# A minibinder against a MoaF-like domain-containing protein

A phenylalanine on one of the target's strands lay at the heart of this site, with other aromatic rings and several acidic residues nearby. The target was a MoaF-like domain-containing protein from Bacteroidota, and the binder a 91-residue minibinder. All structures and changes in binding described here were predicted, not measured.

Target sequence: MKKILVSFAVAGLFAACQPKHEGQTSTASTSVSDSVGQGEDYRLVGKNAVLEYPTFKAEVSYLTDSTLHWKTTSSDGKVEEGTEQVFLKKLNEHQYFLNWIEETGFTVSQVIDVKAGQVTAFGSFADAQSPRGQRSSVNLEGHFRFVK

Starting design: SVKLPEKDRRSIERVARRAAQAYYESLGMIEAAARLRVELLRISHQPGTDFYPVKARITIQGEEDQAVFFFRFKKGKFHHTMYPFKSPEVQ

The predicted pose of the binder on its target:
């Protein structure tokens, strides 16, 4: 498969970390250059991105491993923005789990796949008549791309 | 639902309708969007903030869907910040 196929010409380093895995010497498809040859990694921190949901988009800067800044433009042209303290965890080579609580109480839990360009999010907000602890939620699915 | 003056409730409804229309127009559904209706089901408020989540029913082409709109109350006016998400509780 693509990811395994790409993985793997850093055999020397693997041999240092692994007791001798043969399968990796291989990926002579020179997949080593796929990500590395472009000079690009899939790190989130230090980069800027656009998250495009069906009804809005957000411009996001991932400032540190625990902070981000976001900016949205509403349908009437008004700009909202904020800086958040986030929990950010890399789940694997291409996926990140983030969550935070905004000053409004809007609570976000989100997974970003930076290679597939996908974002999936859970948003929670106040709903005084909800039988689920006076909270309600929404699910969002959208697209993710890095920008310069 | 929080209690709001009728003028504010009408303002929220008008803004929500326009936001919903913009979304369906973006999908190419121009005529359906022109006829869509929005009915406010519940207006909530996060205490201590200017944040008002609003649940609504959208009727378009004879189909009903429920959504949430997020509003901020600033300078005496309600401003839509995000449009709409389907809520698991209303789906």
């Amino acid at each position: 498969m693509k990811k395994i196929l790409v993985s793997f010409a850093v055999a020397g380093l693997f041999a240092a970390c692994q007791p001798k895995h043969e399968g990796q010497t291989s990926t002579a498809s020179t997949s080593v250059s796929d990500s590395v040859g472009q000079g690009e990694d899939y790190r989130l921190v230090g980069k800027n991105a656009v998250l495009e949901y069906p009804t809005f988009k957000a411009e996001v800067s991932y400032l540190t491993d625990s902070t981000l800044h976001w900016k949205t433009t509403s349908s009437d042209g008004k700009v909202e923005e904020g800086t958040e303290q986030v929990f950010l965890k890399k789940l694997n080579e291409h996926q990140y789990f983030l969550n935070w609580i905004e000053e409004t109480g809007f609570t976000v839990s989100q997974v970003i796949d930076v290679k597939a360009g996908q974002v999936t999010a859970f948003g929670s907000f106040a709903d005084a008549q909800s039988p689920r602890g006076q909270r309600s939620s929404v699910n969002l699915e959208g697209h993710f791309r890095f920008v310069k | 639902s929080v209690k709001l003056p009728e003028k504010d409730r009408r303002s929220i409804e008008r803004v929500a309708r326009r936001a919903a229309q913009a979304y369906y127009e973006s999908l190419g559904m121009i005529e359906a969007a022109a006829r869509l209706r929005v009915e406010l089901l519940r207006i909530s408020h996060q205490p201590g903030t200017d944040f008002y989540p609003v649940k609504a029913r959208i009727t378009i082409q004879g189909e009903e869907d429920q959504a949430v709109f997020f509003f901020r109350f600033k300078k005496g006016k309600f401003h839509h910040t995000m449009y709409p998400f389907k809520s698991p509780e209303v789906q």

At the start, binder residues F51, F70 and M82 met that phenylalanine, F106, while P53, V68 and F70 covered the target's F125. Each design was compared with its parent, the best design up to that point. All substitutions were in the binder.

## Strands 3 and 4 and the terminal loop

The first design combined M82R, Y83W and K86L. M82 had rested on target F56 and F106, Y83 on T55, and K86 had grazed V138. Computed binding went up, and this became the parent. In a shifted pose, R82 paired with target E102 and touched F106, W83 met F56, T72 and S74, and L86 met T55. The salt bridge and larger ring may both have helped, but their effects were not separated.

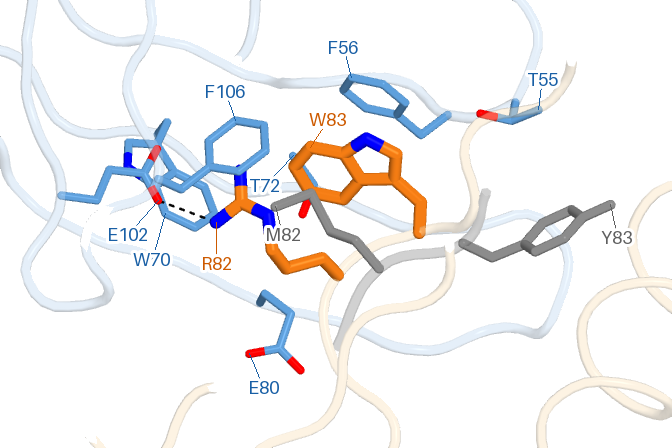
Y83W and M82R near target T55, F56, E102 and F106, the old binder overlaid on the new pose, with old side chains gray, new ones orange and target residues blue. The close-ups each come from a single predicted structure, whose polar contacts are dashed; the discussion ignores those that don't recur across predictions.

D65E lengthened a strand 3 residue that only brushed target K3. It was predicted to be harmless but no improvement, and the parent stayed. Glutamate kept the same charge and marginal contact.

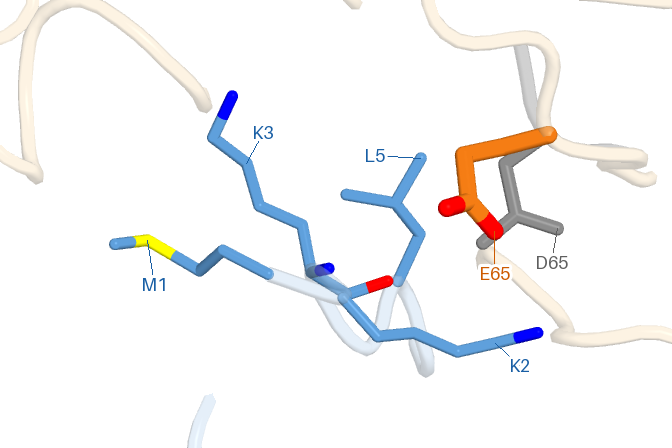
D65E beside target M1, K2, K3 and L5.

L86H replaced the loop leucine lying against target T55. Predicted affinity was far lower. The binder sat differently, with H86 on target T104, suggesting that a polar ring was a poor substitute for leucine's packing.

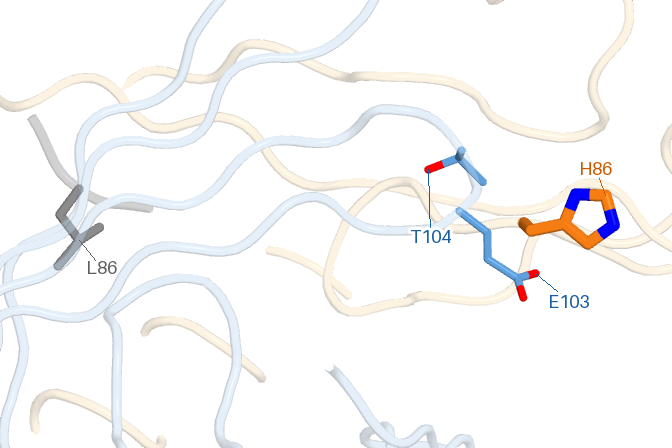
L86H with target E103 and T104, the old binder overlaid on the new pose.

F70L removed the strand 3 ring spanning target F106 and F125. Computed binding went down sharply. No reliable complex emerged; leucine was probably too small to bridge both rings.

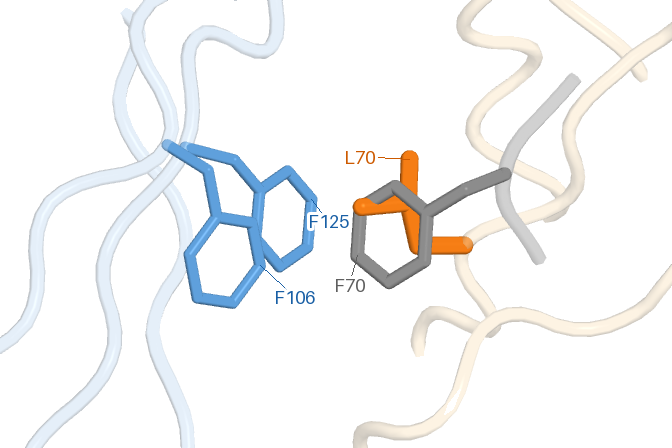
F70L with target F106 and F125.

## The sheet face and its surroundings

Q46R, E64F and E89G came together. Q46 had touched target G105 and A126 and hydrogen-bonded to R135, E64 had skimmed M1, and E89 had no lasting partner. The design ranked far worse and could not be placed with confidence. Repulsion between R46 and target R135 was one possible cause.

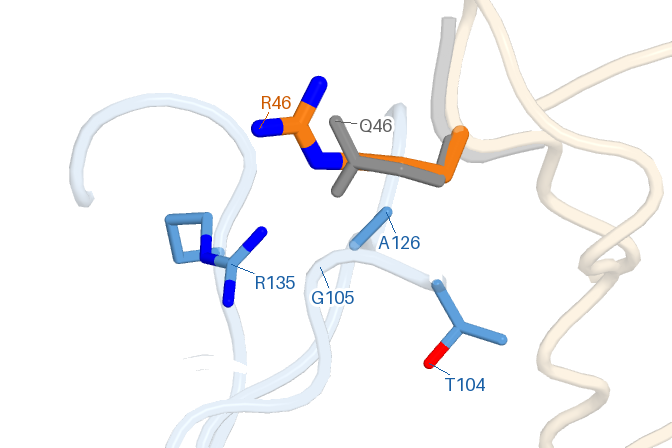
Q46R near target G105, A126 and R135, the variant overlaid on the parent's pose.

The next design carried K55R, F70W and R82G. K55 had bonded to target D127 and S136, F70 had covered F106 and F125, and R82 had paired with E102. The set was computed to be unfavorable. In a different arrangement, R55 paired with target E103, W70 spread over T104, F106, F125 and A126, and G82 scarcely reached A128. The broader ring apparently did not make up for the lost pairings.

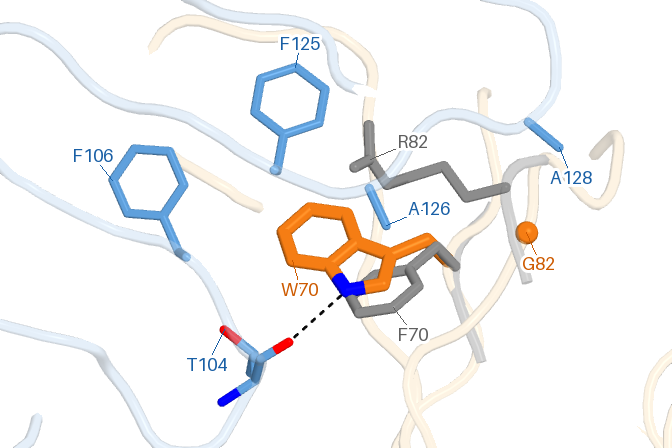
F70W and R82G with target T104, F106, F125 and A128, the old binder overlaid on the new pose.

A19K, F51S and V90T changed a helix alanine with no steady partner, the ring on target T104 and F106, and a valine on target S137. Predicted affinity was much lower. The binder shifted, K19 only grazed the target around S74, and neither S51 nor T90 held a contact. Loss of the F51 ring was a plausible cause, though never tested alone.

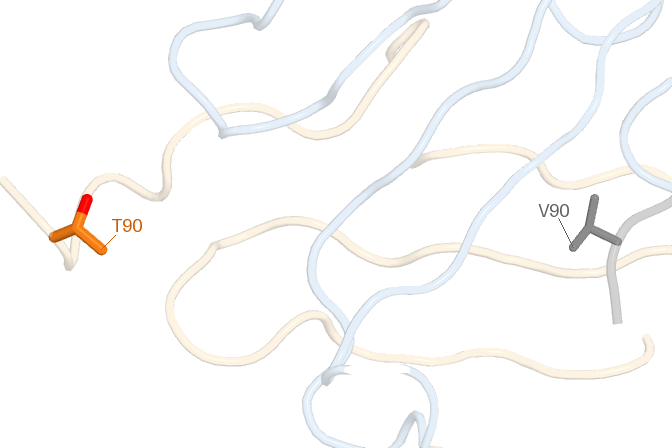
V90T, the old binder overlaid on the new pose, with no target residue near enough to draw.

## Strand 4 opposite target T55 and F56

P84A replaced a strand 4 proline whose backbone hydrogen-bonded to target T55. Computed binding went up greatly, making this the new parent. A84 itself made only glancing contacts, but the binder shifted and its helix engaged, with A19 and A22 reaching the target's S75 and D76 loop. Proline fits poorly in a regular strand, so its removal may have let the whole binder settle more closely.

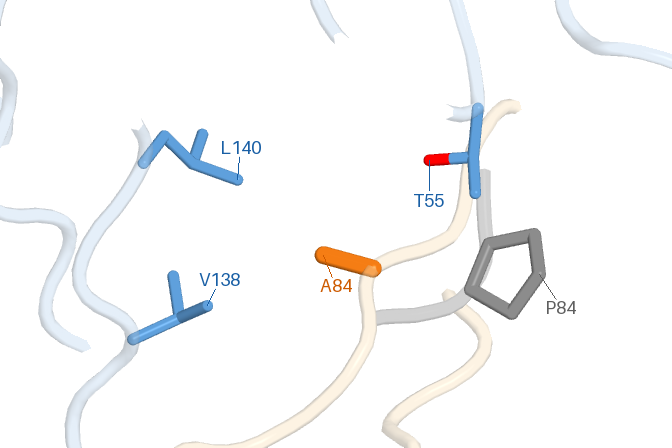
P84A with target T55, V138 and L140.

R82K altered an arginine that now lay across target F56, W70, T72 and F106 and paired with E102. Computed binding was essentially unchanged, and the parent was kept. K82 held on to F56 and T72, hydrogen-bonded to the latter and paired with target E80 instead. Either glutamate seemed able to partner a long cation.

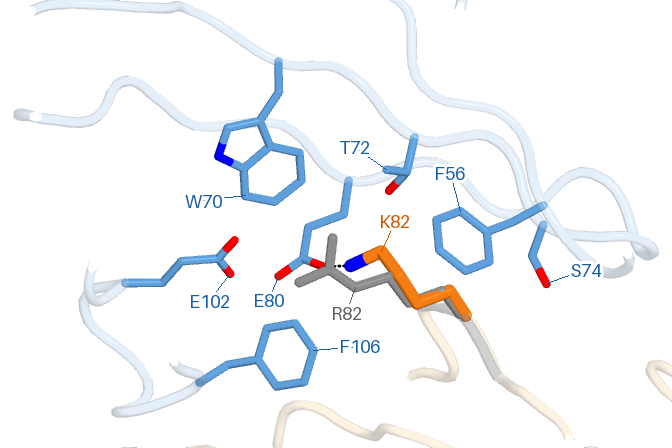
R82K among target F56, W70, T72, E80 and E102.

R82K was then joined by S26G and V90Q, at two positions without stable target contacts in this parent. The design ranked about the same and was not carried forward. K82 behaved as before, G26 stayed clear, and Q90 hydrogen-bonded to target S137 and the N139 backbone. Such peripheral bonds may gain little over bonds to water.

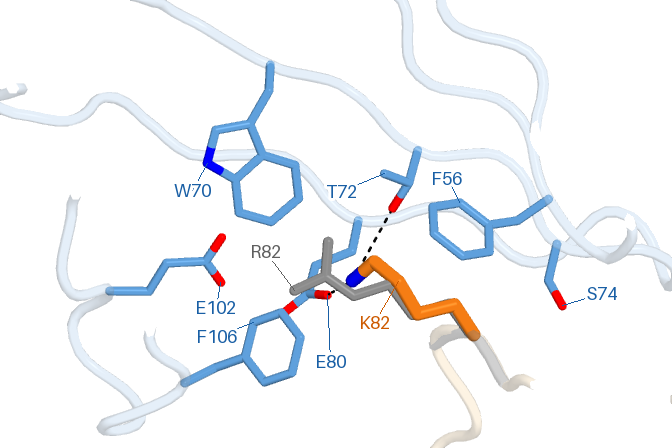
R82K in the combined design, with target F56, T72, E80 and E102.

R82D reversed the charge facing target E102 and shortened the chain lying on the aromatic patch. It was predicted to be very harmful. The binder adopted another pose, with D82 on target A128, probably because a carboxylate was repelled near E80 and E102.

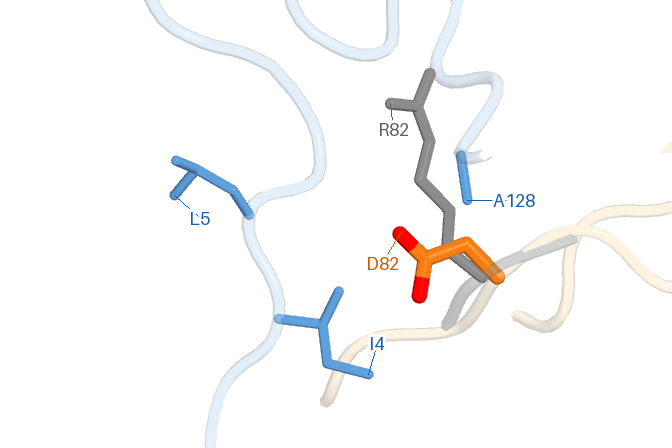
R82D with target I4, L5 and A128, the old binder overlaid on the new pose.

Q46S, H80F and R82L replaced the glutamine bonded to target R135, a histidine touching target S74 and K78, and the arginine paired with E102. Computed binding went down. S46 bonded to the target's T104 backbone, F80 rested on S74 and L82 on F56 and T72, while the helix lost its contacts with S75 and D76. Nonpolar packing seemed not to replace the lost polar bonds.

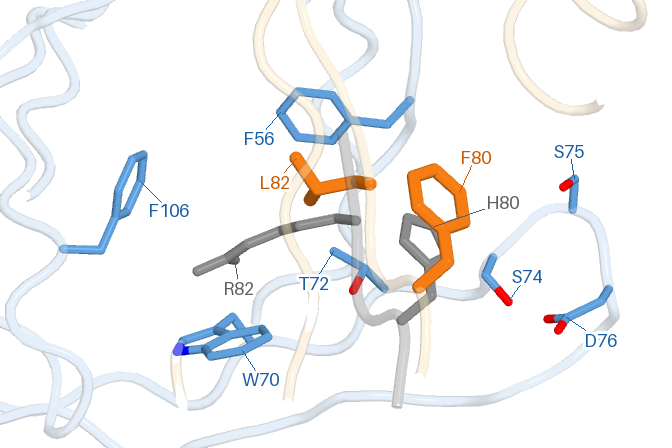
R82L and H80F with target F56, T72, S74, S75 and D76.

## Strand 4, strands 1 and 2, and the helix

S44D, R82L and W83F followed. S44 had touched target D127 and A128, R82 the aromatic patch and E102, and W83 had bonded to T55 and S75. The combination was computed to be strongly unfavorable. D44 put a negative charge beside target D127, L82 had no salt bridge, and F83 kept T55 but lost the S75 bond. Any of these could have contributed.

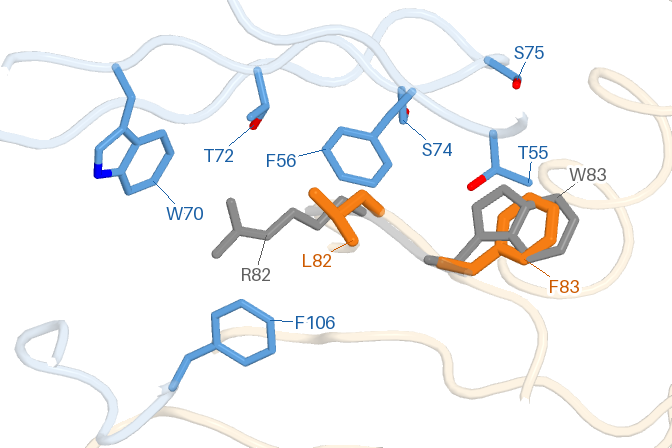
R82L and W83F with target T55, F56, T72 and S75.

F85L exchanged the strand 4 ring resting on target T55 for a smaller, branched side chain. Predicted affinity was far lower, and the binder found no dependable placement. The modest contact of F85 did not explain so large an effect.

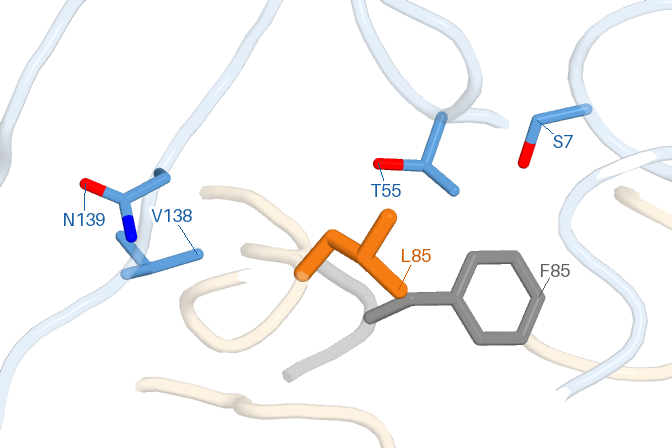
F85L with target T55, V138 and N139, the variant overlaid on the parent's pose.

A19N, S44Y and P53F each enlarged a small residue: A19 at target S75 and D76, S44 at D127 and A128, and P53 at F125 and A126. The design ranked much worse. N19 bonded to target S75, Y44 lay along A126 to A128, and F53 met F125 and D127, but binder A22, Y23 and Q46 lost contacts. The added bulk may have held these neighbors away.

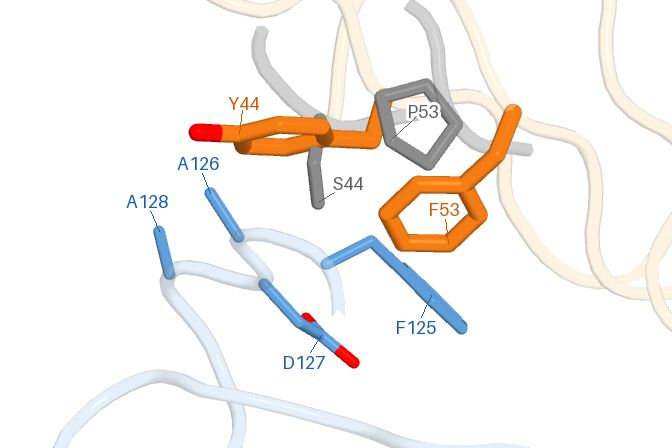
S44Y and P53F with target F125, A126, D127 and A128.

R82A cut back the side chain spanning the target's aromatic patch and E102. Computed binding went down. A82 hardly reached target F56, and helix contacts with S75 and D76 were lost, although binder K74 gained a salt bridge to E80. The long side chain therefore appeared to help position the helix too.

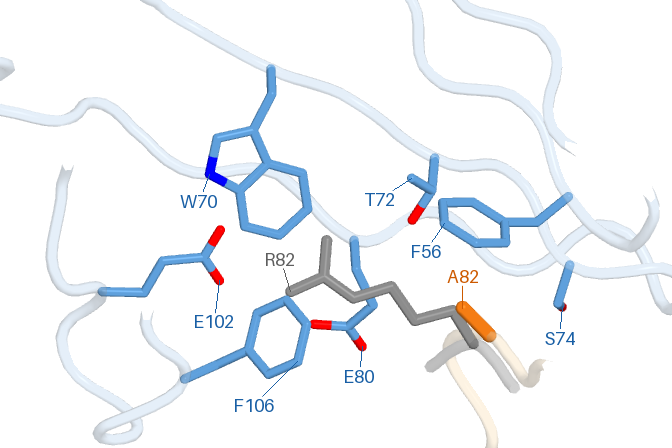
R82A with target F56, W70, T72, E102 and F106.

H80Y enlarged the histidine that hydrogen-bonded to target S74 and leaned on K78. It was predicted to be harmful. Y80 kept both contacts and added target D76, but packing was lost between binder A19 and D76, A22 and S75, and R82 and W70. Tyrosine may have competed with the helix for the same target loop.

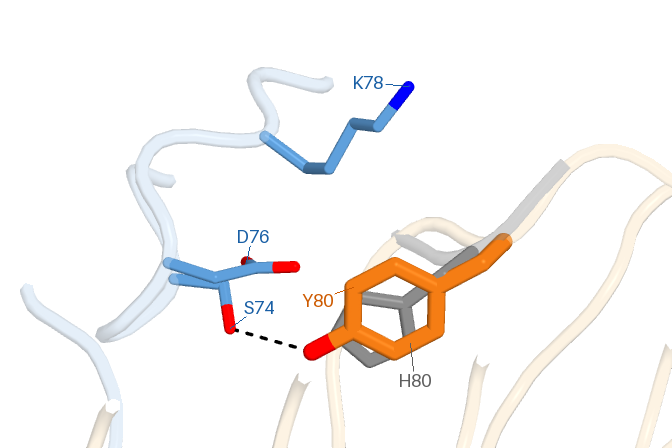
H80Y with target S74, D76 and K78.

## The whole interface

The best design overall carried M82R, Y83W, P84A and K86L. It ranked far better than the start, and its interface was predicted with confidence.

Final design: SVKLPEKDRRSIERVARRAAQAYYESLGMIEAAARLRVELLRISHQPGTDFYPVKARITIQGEEDQAVFFFRFKKGKFHHTRWAFLSPEVQ

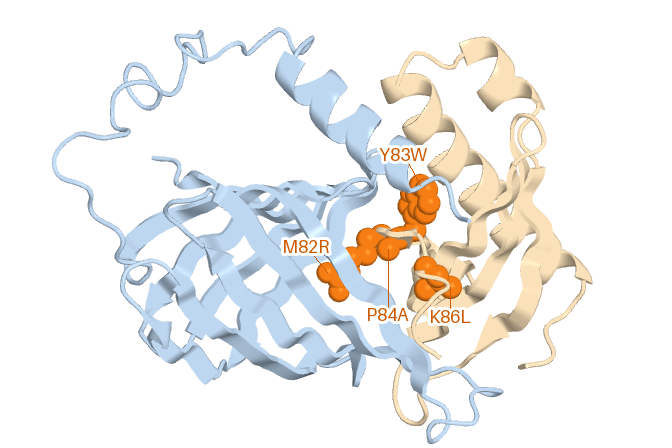
The final complex, with the target pale blue, the binder pale orange and side chains that differ from the start as orange spheres.

The predictions favored a hydrophobic center over target F106 and F125, with phenylalanine at binder position 70 and, on evidence from combined substitutions only, F51 and a compact P53. Position 82 did best with a long positive side chain, arginine or lysine, that could lie on target F56 and T72 and reach a glutamate. Around it, the favored residues were histidine at 80, alanine in place of proline at 84, phenylalanine at 85 and leucine at 86. W83 and Q46 supplied hydrogen bonds, though neither was varied alone.

The predictions disfavored leucine at 70 or 85, histidine at 86, and a short or acidic residue at 82. Less certainly, they argued against like charges beside target D127 or R135, and against added bulk where the binder's helix met target S75 and D76.